Designing a nanobody against an IS630 family transposase

The target is an IS630 family transposase from Pseudomonas, possibly a single domain of it: MSAQDIVLSPEESAELSRRTRSATISQRDGRRARVILLAAQGCSRVEIARLVGFSLRSVTLWCKRFQEQGLDGLIVSAPQTPPSKK

The starting binder is a nanobody, numbered sequentially along its chain: QVQLVESGGGLVQAGGSLRLSCAASGNLVNILSVGWYRQTPGSQRELVATISSRLLGGAGNTNYVDSVKGRFTISGDNAKNTVYLQMSSLKPEDTAVYYCNLLQIDLPSGALDLYWGQGTQVTVSS

Folding the sequences together gives this model.
């Protein structure tokens, strides 16, 4: 799976850019956004891993999740099972 | 902010050539890459070509989608903050709106920003 398989809309680009800037966003969420932005620009998975500080396997995972689920794929803990059951 | 303006589109006969320009202006910091994309009605934008800086670990690497390899060339002119797409041996299937985008990084914070231009129409008649 190469970076050429990811193409961002203007709306997705703005949101991912915002996530990389936010001091209140977790460092993991910001790094996932960086992975997708770099991948969309054709950066190799090896180079992304080095620049972002993820393993190659993690870079591959997040690219695949984005391709399958868009922005929602970058949110691993979906809201279906919160810690306090209701 | 950063503004991107594409130019150079138009009508051309099959087999012909065009050169697109993407001029960047505004608050430019550390440009990581510039890409050209194209879109036909009803489809997603398609990557056409990218050019990346040495900050991405390469010596100014270029990348192309297979359908344009050998026909299109992406290049940059840092003095003009402009990236070009030289298109040769144009085919009717190259007809699309062509967009550029630009990814830059604020090195102190690590923030990334991706900007898009408004697009330029390329029409290749048979």
């Amino acid at each position: 799976m190469s970076a050429q398989d990811i193409v961002l809309s203007p709306e997705e680009s703005a949101e991912l850019s915002r996530r990389t800037r936010s001091a209140t966003i977790s460092q993991r969420d910001g790094r996932r956004a960086r992975v997708i932005l770099l991948a969309a620009q054709g950066c190799s998975r090896v180079e992304i891993a080095r620049l972002v500080g993820f393993s190659l396997r993690s870079v591959t995972l997040w690219c695949k999740r984005f391709q399958e689920q868009g922005l929602d794929g970058l949110i691993v803990s979906a809201p279906q099972t919160p810690p306090s059951k209701k | 902010q950063v503004q991107l303006v594409e130019s150079g589109g138009g009508l051309v006969q099959a087999g012909g050539s065009l050169r697109l320009s993407c001029a960047a202006s505004g608050n430019l910091v550390n440009i990581l890459s510039v890409g050209w994309y194209r879109q036909t009605p009803g489809s997603q934008r398609e990557l056409v070509a990218t050019i990346s800086s040495r900050l991405l670990g390469g010596a100014g690497n270029t990348n192309y989608v297979d359908s344009v390899k050998g026909r299109f060339t992406i290049s940059g002119d840092n003095a003009k903050n402009t990236v070009y797409l030289q298109m040769s041996s144009l085919k009717p299937e190259d007809t699309a709106v062509y967009y550029c985008n630009l990814l830059q990084i604020d090195l102190p914070s690590g923030a990334l920003d991706l900007y898009w231009g408004q697009g330029t129409q390329v029409t290749v008649s048979s």

All structures and binding outcomes here are computer predictions, not measurements.

The first variant, L103M+D113T, alters the binder's CDR3, where Leu103 packs against the target's Leu37 and Gln41, and Asp113 rests on Ser17 and forms a salt bridge with Arg21. Is it predicted to bind more strongly than the starting design?

Prediction: No, it appears to bind more weakly. The model cannot place this variant with confidence, so its contacts are unknown and either mutation could be responsible. The starting design remains the current lead.

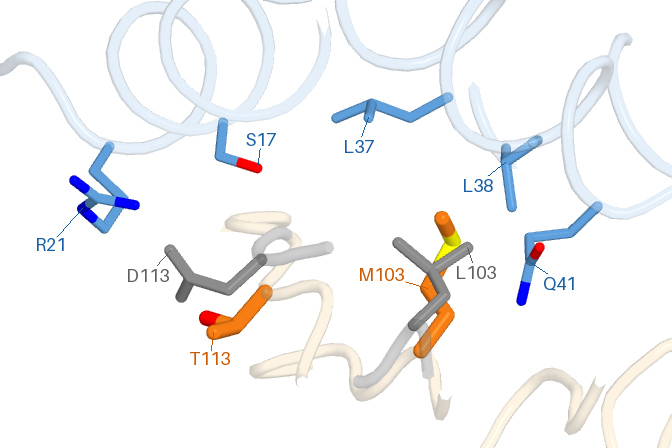
L103M+D113T near the target's Ser17, Arg21, Leu37, Leu38 and Gln41, with old side chains gray, new ones orange and target residues blue. Here and below, any dashes link polar atoms that lie close in one sampled model; the text follows the consensus of the predictions, so the two can differ.

In the binder, Val34 of CDR1 only grazes the target's Gln41, while Ala111 of CDR3 lies against Arg21. Would you rate V34H+A111Q as positive, negative or null for affinity?

Prediction: Negative, most likely. No reliable arrangement of the complex emerges. Both replacements are larger and more polar, so crowding is a possibility, though their effects cannot be separated.

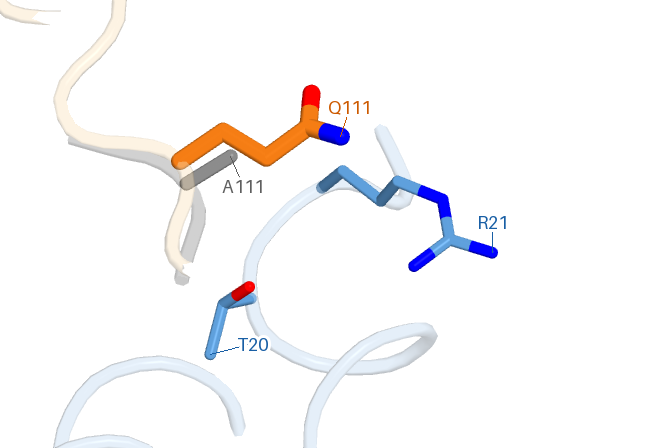
A111Q beside the target's Thr20 and Arg21.

The binder's Leu55, in CDR2, brushes the target's Leu51. Its Leu114, in CDR3, packs against Ser13, Leu37 and Gln41 and makes a backbone hydrogen bond to Ser17. Which binds more tightly, L55I+L114V or the current lead?

Prediction: The current lead, by a wide margin. The variant's docking is too uncertain to read. A shorter valine may fail to fill the space Leu114 occupies, but L55I could also contribute.

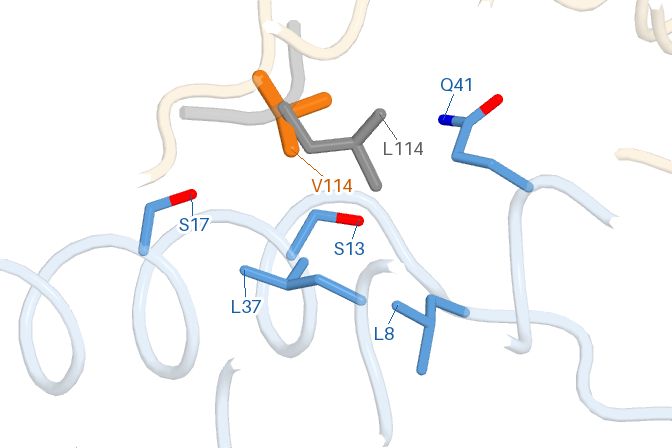
L114V among the target's Leu8, Ser13, Ser17, Leu37 and Gln41.

Asn101, at the base of the binder's CDR3, hydrogen-bonds to the target's Gln41. What would N101H do to target engagement?

Prediction: Probably much weaker engagement. The model finds no convincing binding mode. Histidine can form hydrogen bonds, but its bulkier ring may not reproduce the geometry of the asparagine amide.

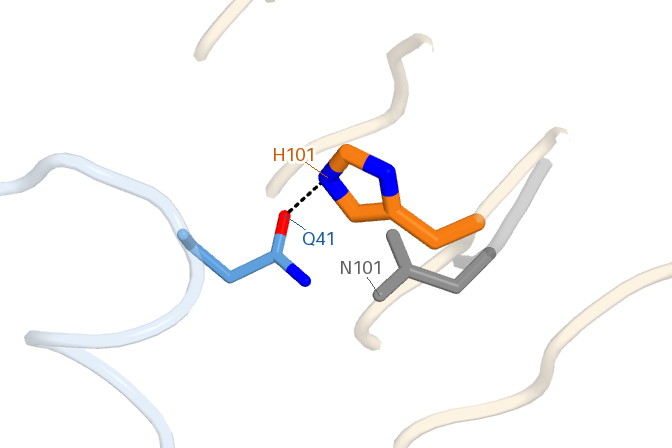
N101H next to the target's Gln41.

N101D gives that same binder residue, the partner of the target's Gln41, a similarly sized acidic side chain. Does it raise, lower or preserve binding?

Prediction: It lowers it, again without a trustworthy structure. Aspartate keeps the shape but adds a charge and loses the amide's hydrogen-bond donor. Together, the two substitutions suggest that Gln41 is best matched here by a small, neutral amide.

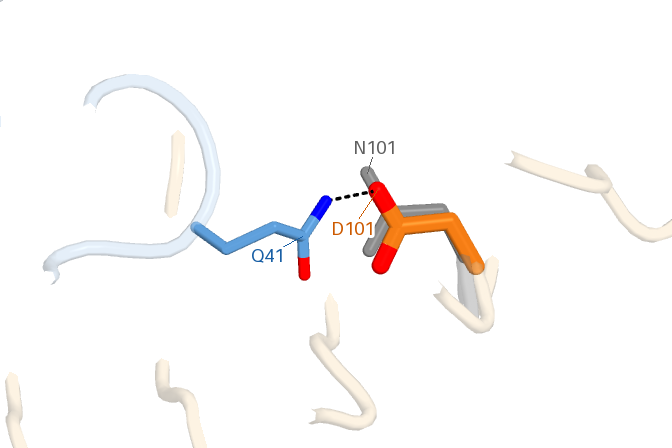
N101D next to the target's Gln41.

The binder's Leu112, in CDR3, packs against the target's Arg34, Leu37 and Leu38, and its backbone hydrogen-bonds to Thr20. If L112M were made, would binding suffer?

Prediction: No, binding would improve, and this variant becomes the current lead. Met112 keeps the Thr20 bond and the packing on Arg34 and Leu38 but loses Leu37, while the binder's Leu114 loses Gln41. These contacts do not explain the gain, although flexible, unbranched methionine may settle more comfortably on this helical surface.

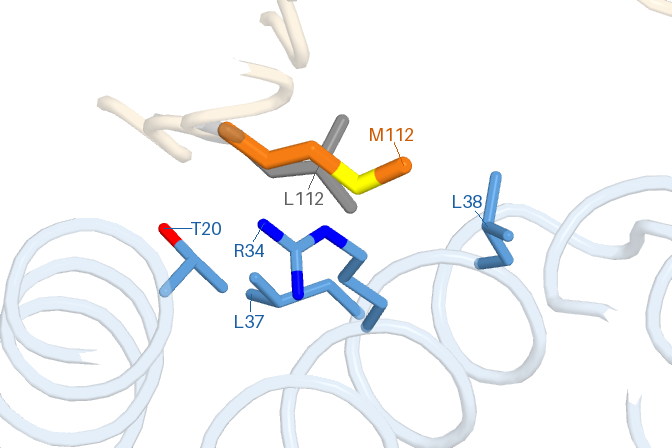
L112M with the target's Thr20, Arg34, Leu37 and Leu38.

Ser33 in the binder's CDR1 hydrogen-bonds to the target's Gln41, and Ala111 in CDR3 sits against Arg21. Is S33Y+A111I predicted to bind more strongly than the current lead?

Prediction: No, it appears to bind far more weakly. No dependable complex is modelled. Both mutations put bulk where a small residue met the target, and either might keep the surfaces apart.

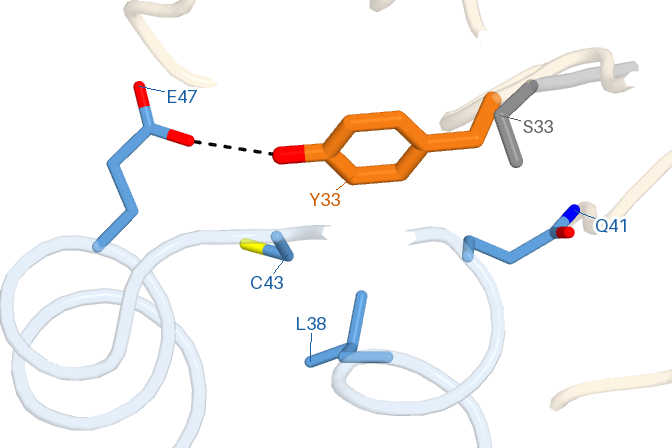
S33Y near the target's Leu38, Gln41, Cys43 and Glu47.

The binder's Thr50, in CDR2, makes glancing contact with the target's Gln41, while Asp113 touches Ser17 and pairs with Arg21. Is T50E+D113S positive, negative or null for affinity?

Prediction: Strongly negative, most likely. The variant's position on the target is unresolved. It introduces a charge near Gln41 and removes one near Arg21, and the pair does not reveal which matters.

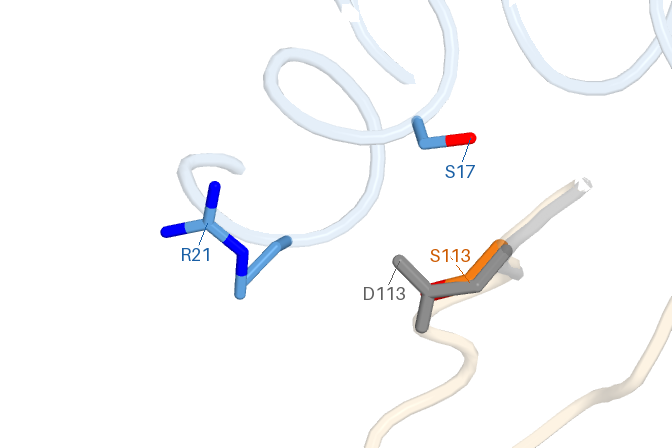
D113S beside the target's Ser17 and Arg21.

Neither Val29 in the binder's CDR1 nor Arg54 in its CDR2 touches the target consistently. Between V29R+R54D and the current lead, which binds more tightly?

Prediction: The V29R+R54D variant, which takes over as the current lead with both mutations. The new residues also lack stable target contacts, so the interface offers no direct explanation. Loop shape or longer-range electrostatics may be involved, and neither mutation can be credited alone.

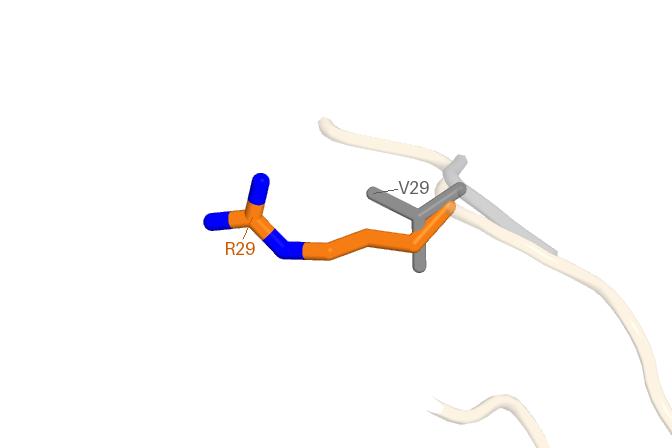
V29R, with no target residue close enough to be drawn.

In the binder's CDR1, Ser33 both packs on and hydrogen-bonds to the target's Gln41, which Gly35 just reaches. What is the consequence of S33T+G35D for engagement?

Prediction: Probably much weaker engagement. Thr33 keeps the serine's interactions, Asp35 presses on Gln41, and the binder's Met112 gains contacts with Ser17 and Leu37. However, the framework's Tyr37 loses its hydrogen bond to Gln41, and its Arg45 leaves the target's Pro10. Added bulk around Gln41 may shift the binder out of register.

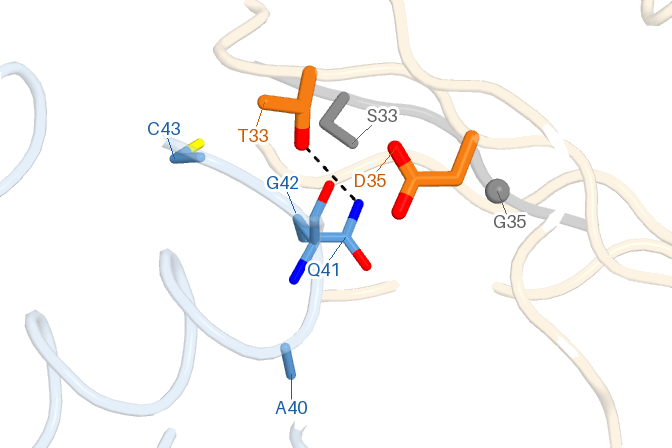
S33T+G35D near the target's Ala40, Gln41, Gly42 and Cys43.

The binder's Leu55 skims the target's Arg50 and Leu51 from CDR2. Does L55E raise, lower or preserve binding?

Prediction: It preserves it, and the current lead stays. Glu55 is just as loosely associated with those residues and forms no salt bridge with Arg50. This position is probably too peripheral for the swap to matter.

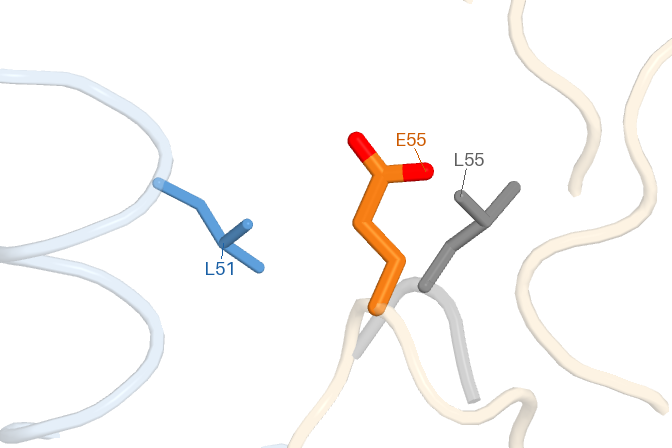
L55E near the target's Leu51.

Gly110, in the binder's CDR3, makes a backbone hydrogen bond to the target's Arg34. Would binding suffer with G110E?

Prediction: No, it would hold steady, and the mutation is not kept. Glu110 packs against Arg34 and forms a salt bridge with it, but the backbone bond disappears. The exchange may simply break even, since exposed salt bridges often add little.

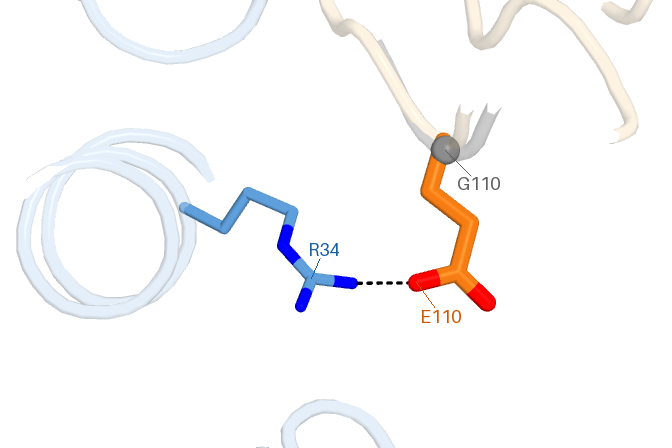
G110E beside the target's Arg34.

S33I+G110S changes both the binder's serine on the target's Gln41 and its glycine bonded to Arg34. Is this variant predicted to bind more strongly?

Prediction: No, it appears to bind more weakly. Ile33 packs on Gln41 and Cys43 and hydrogen-bonds to Gln41 through the backbone, while Ser110 touches Arg34 without the former bond. Elsewhere in the binder, Met112 gains Leu37 and Asp113 loses Ser17. The extra packing may not repay the lost polar interactions, but neither mutation is isolated.

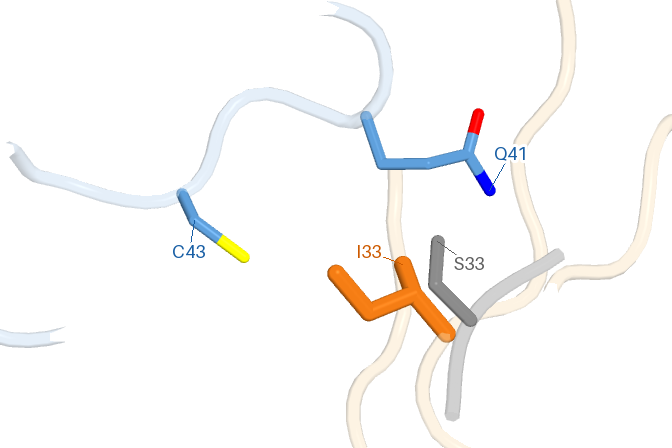
S33I with the target's Gln41 and Cys43.

G110M places a long, nonpolar side chain on the binder glycine that hydrogen-bonds to the target's Arg34. Is it positive, negative or null for affinity?

Prediction: Null, most likely, so the current lead is unchanged. Met110 lies against Arg34 and Leu51, but the backbone bond goes, as does the contact between the binder's Asp113 and Ser17. As with glutamate, gains and losses seem to cancel.

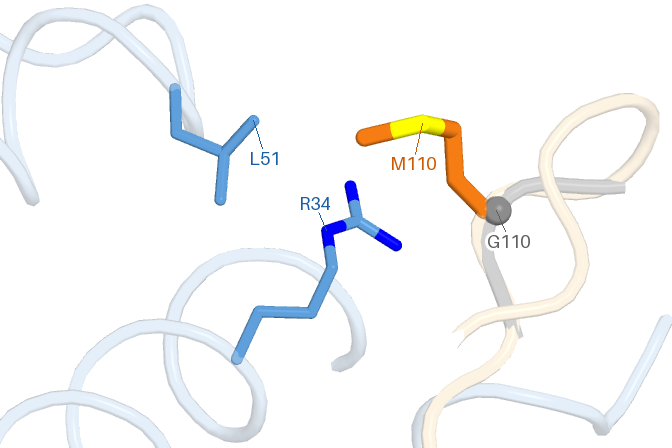
G110M with the target's Arg34 and Leu51.

The binder's Ser33 rests on the target's Gln41 and hydrogen-bonds to it, while Ser109 in CDR3 lightly touches Arg34. Which binds more tightly, S33N+S109I or the current lead?

Prediction: The current lead, by far. Asn33 retains the Gln41 interactions, Ile109 makes a backbone hydrogen bond to Arg34, and Met112 gains Ser17 and Leu37. Yet the binder's Arg45 and Trp116 both come off Pro10, and Asp113 leaves Ser17. One or both mutations may tilt the framework away from the target.

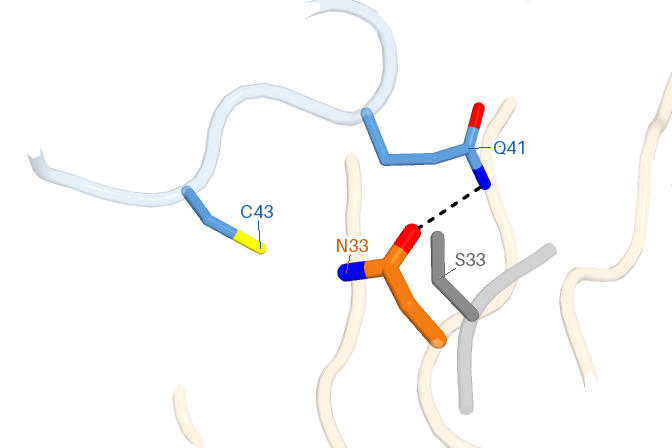
S33N near the target's Gln41 and Cys43.

Pro108, in the binder's CDR3, has no lasting contact with the target. How would P108S affect engagement?

Prediction: Probably no change in engagement, and the current lead stands. Ser108 also stays clear of the target, and the loop apparently does not depend on proline's rigidity here.

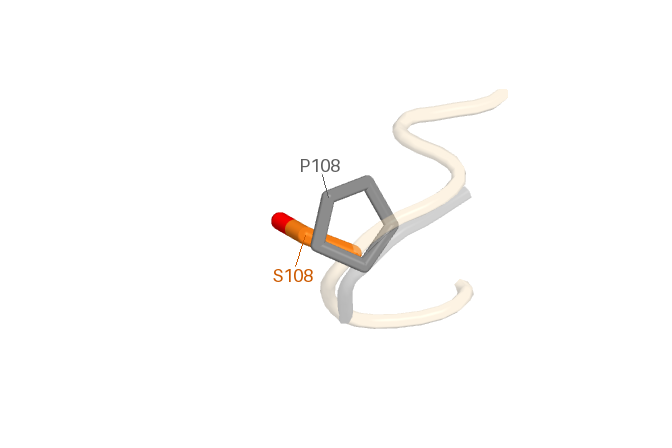
P108S, with no target residue near enough to be drawn.

D113N neutralizes the binder aspartate that packs on the target's Ser17 and forms a salt bridge with Arg21. Does it raise, lower or preserve binding?

Prediction: It lowers it. Asn113 makes an ordinary hydrogen bond to Arg21 and no longer packs on Ser17, although Met112 picks up Leu37. A side chain of this size may need the charge attraction to earn its place beside Arg21.

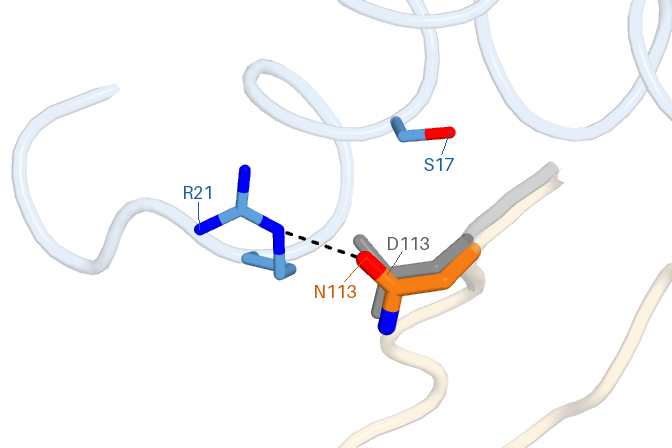
D113N beside the target's Ser17 and Arg21.

G110M+D113G alters two CDR3 residues of the binder: the glycine bonded to the target's Arg34, and the aspartate that meets Ser17 and Arg21. If both mutations were made, would binding suffer?

Prediction: No, binding would improve, and this variant becomes the current lead. Met110 packs on Arg34 and keeps the backbone bond. Gly113 hardly touches Ser17 or Arg21, but the binder's Met112 gains a backbone hydrogen bond to Arg21 and packing on Leu37. Because G110M alone made no difference, the gain points to D113G, at least alongside Met110. Glycine may let the loop settle closer, offsetting the lost salt bridge in a way asparagine cannot.

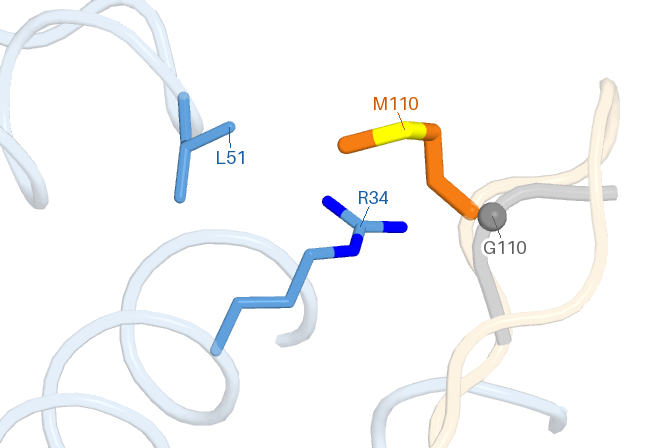
G110M near the target's Arg34 and Leu51.

The best design overall carries V29R+R54D+G110M+L112M+D113G. It is predicted to bind far better than the starting design, with moderate confidence in the modelled interface. Its sequence is: QVQLVESGGGLVQAGGSLRLSCAASGNLRNILSVGWYRQTPGSQRELVATISSDLLGGAGNTNYVDSVKGRFTISGDNAKNTVYLQMSSLKPEDTAVYYCNLLQIDLPSMAMGLYWGQGTQVTVSS

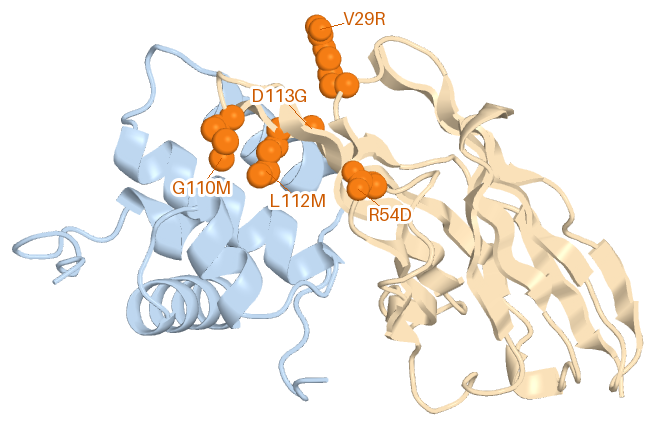
The whole final complex, with the target pale blue, the binder pale orange and the side chains that differ from the start shown as orange spheres.

The predictions favor a binder that surrounds the target's Gln41 with neutral hydrogen-bonding groups, here Ser33, Tyr37 and Asn101. Asn101 has the most direct support, since both histidine and aspartate weaken predicted binding. Every variant replacing Ser33 with something larger also fares worse, though each carries a second mutation.

Along the target's helices, the predictions favor nonpolar CDR3 side chains: Leu103 against Leu37, Leu38 and Gln41, Leu114 against Ser13 and Leu37, and methionine over leucine at 112, against Thr20, Arg34, Leu37 and Leu38. Backbone hydrogen bonds tie this loop to Ser17, Thr20, Arg21 and Arg34. Small Ala111 appears to suit Arg21, and at 113 glycine, paired with Met110, does better than the salt-bridging aspartate. Binder positions 55, 108 and 110 tolerate the single substitutions tried, while Arg29 and Asp54 help as a pair without steady contact.

The things to avoid, on these predictions, are added bulk or charge around the target's Gln41, asparagine at binder position 113, and changes that lift the framework's Arg45 or Trp116 off the target's Pro10.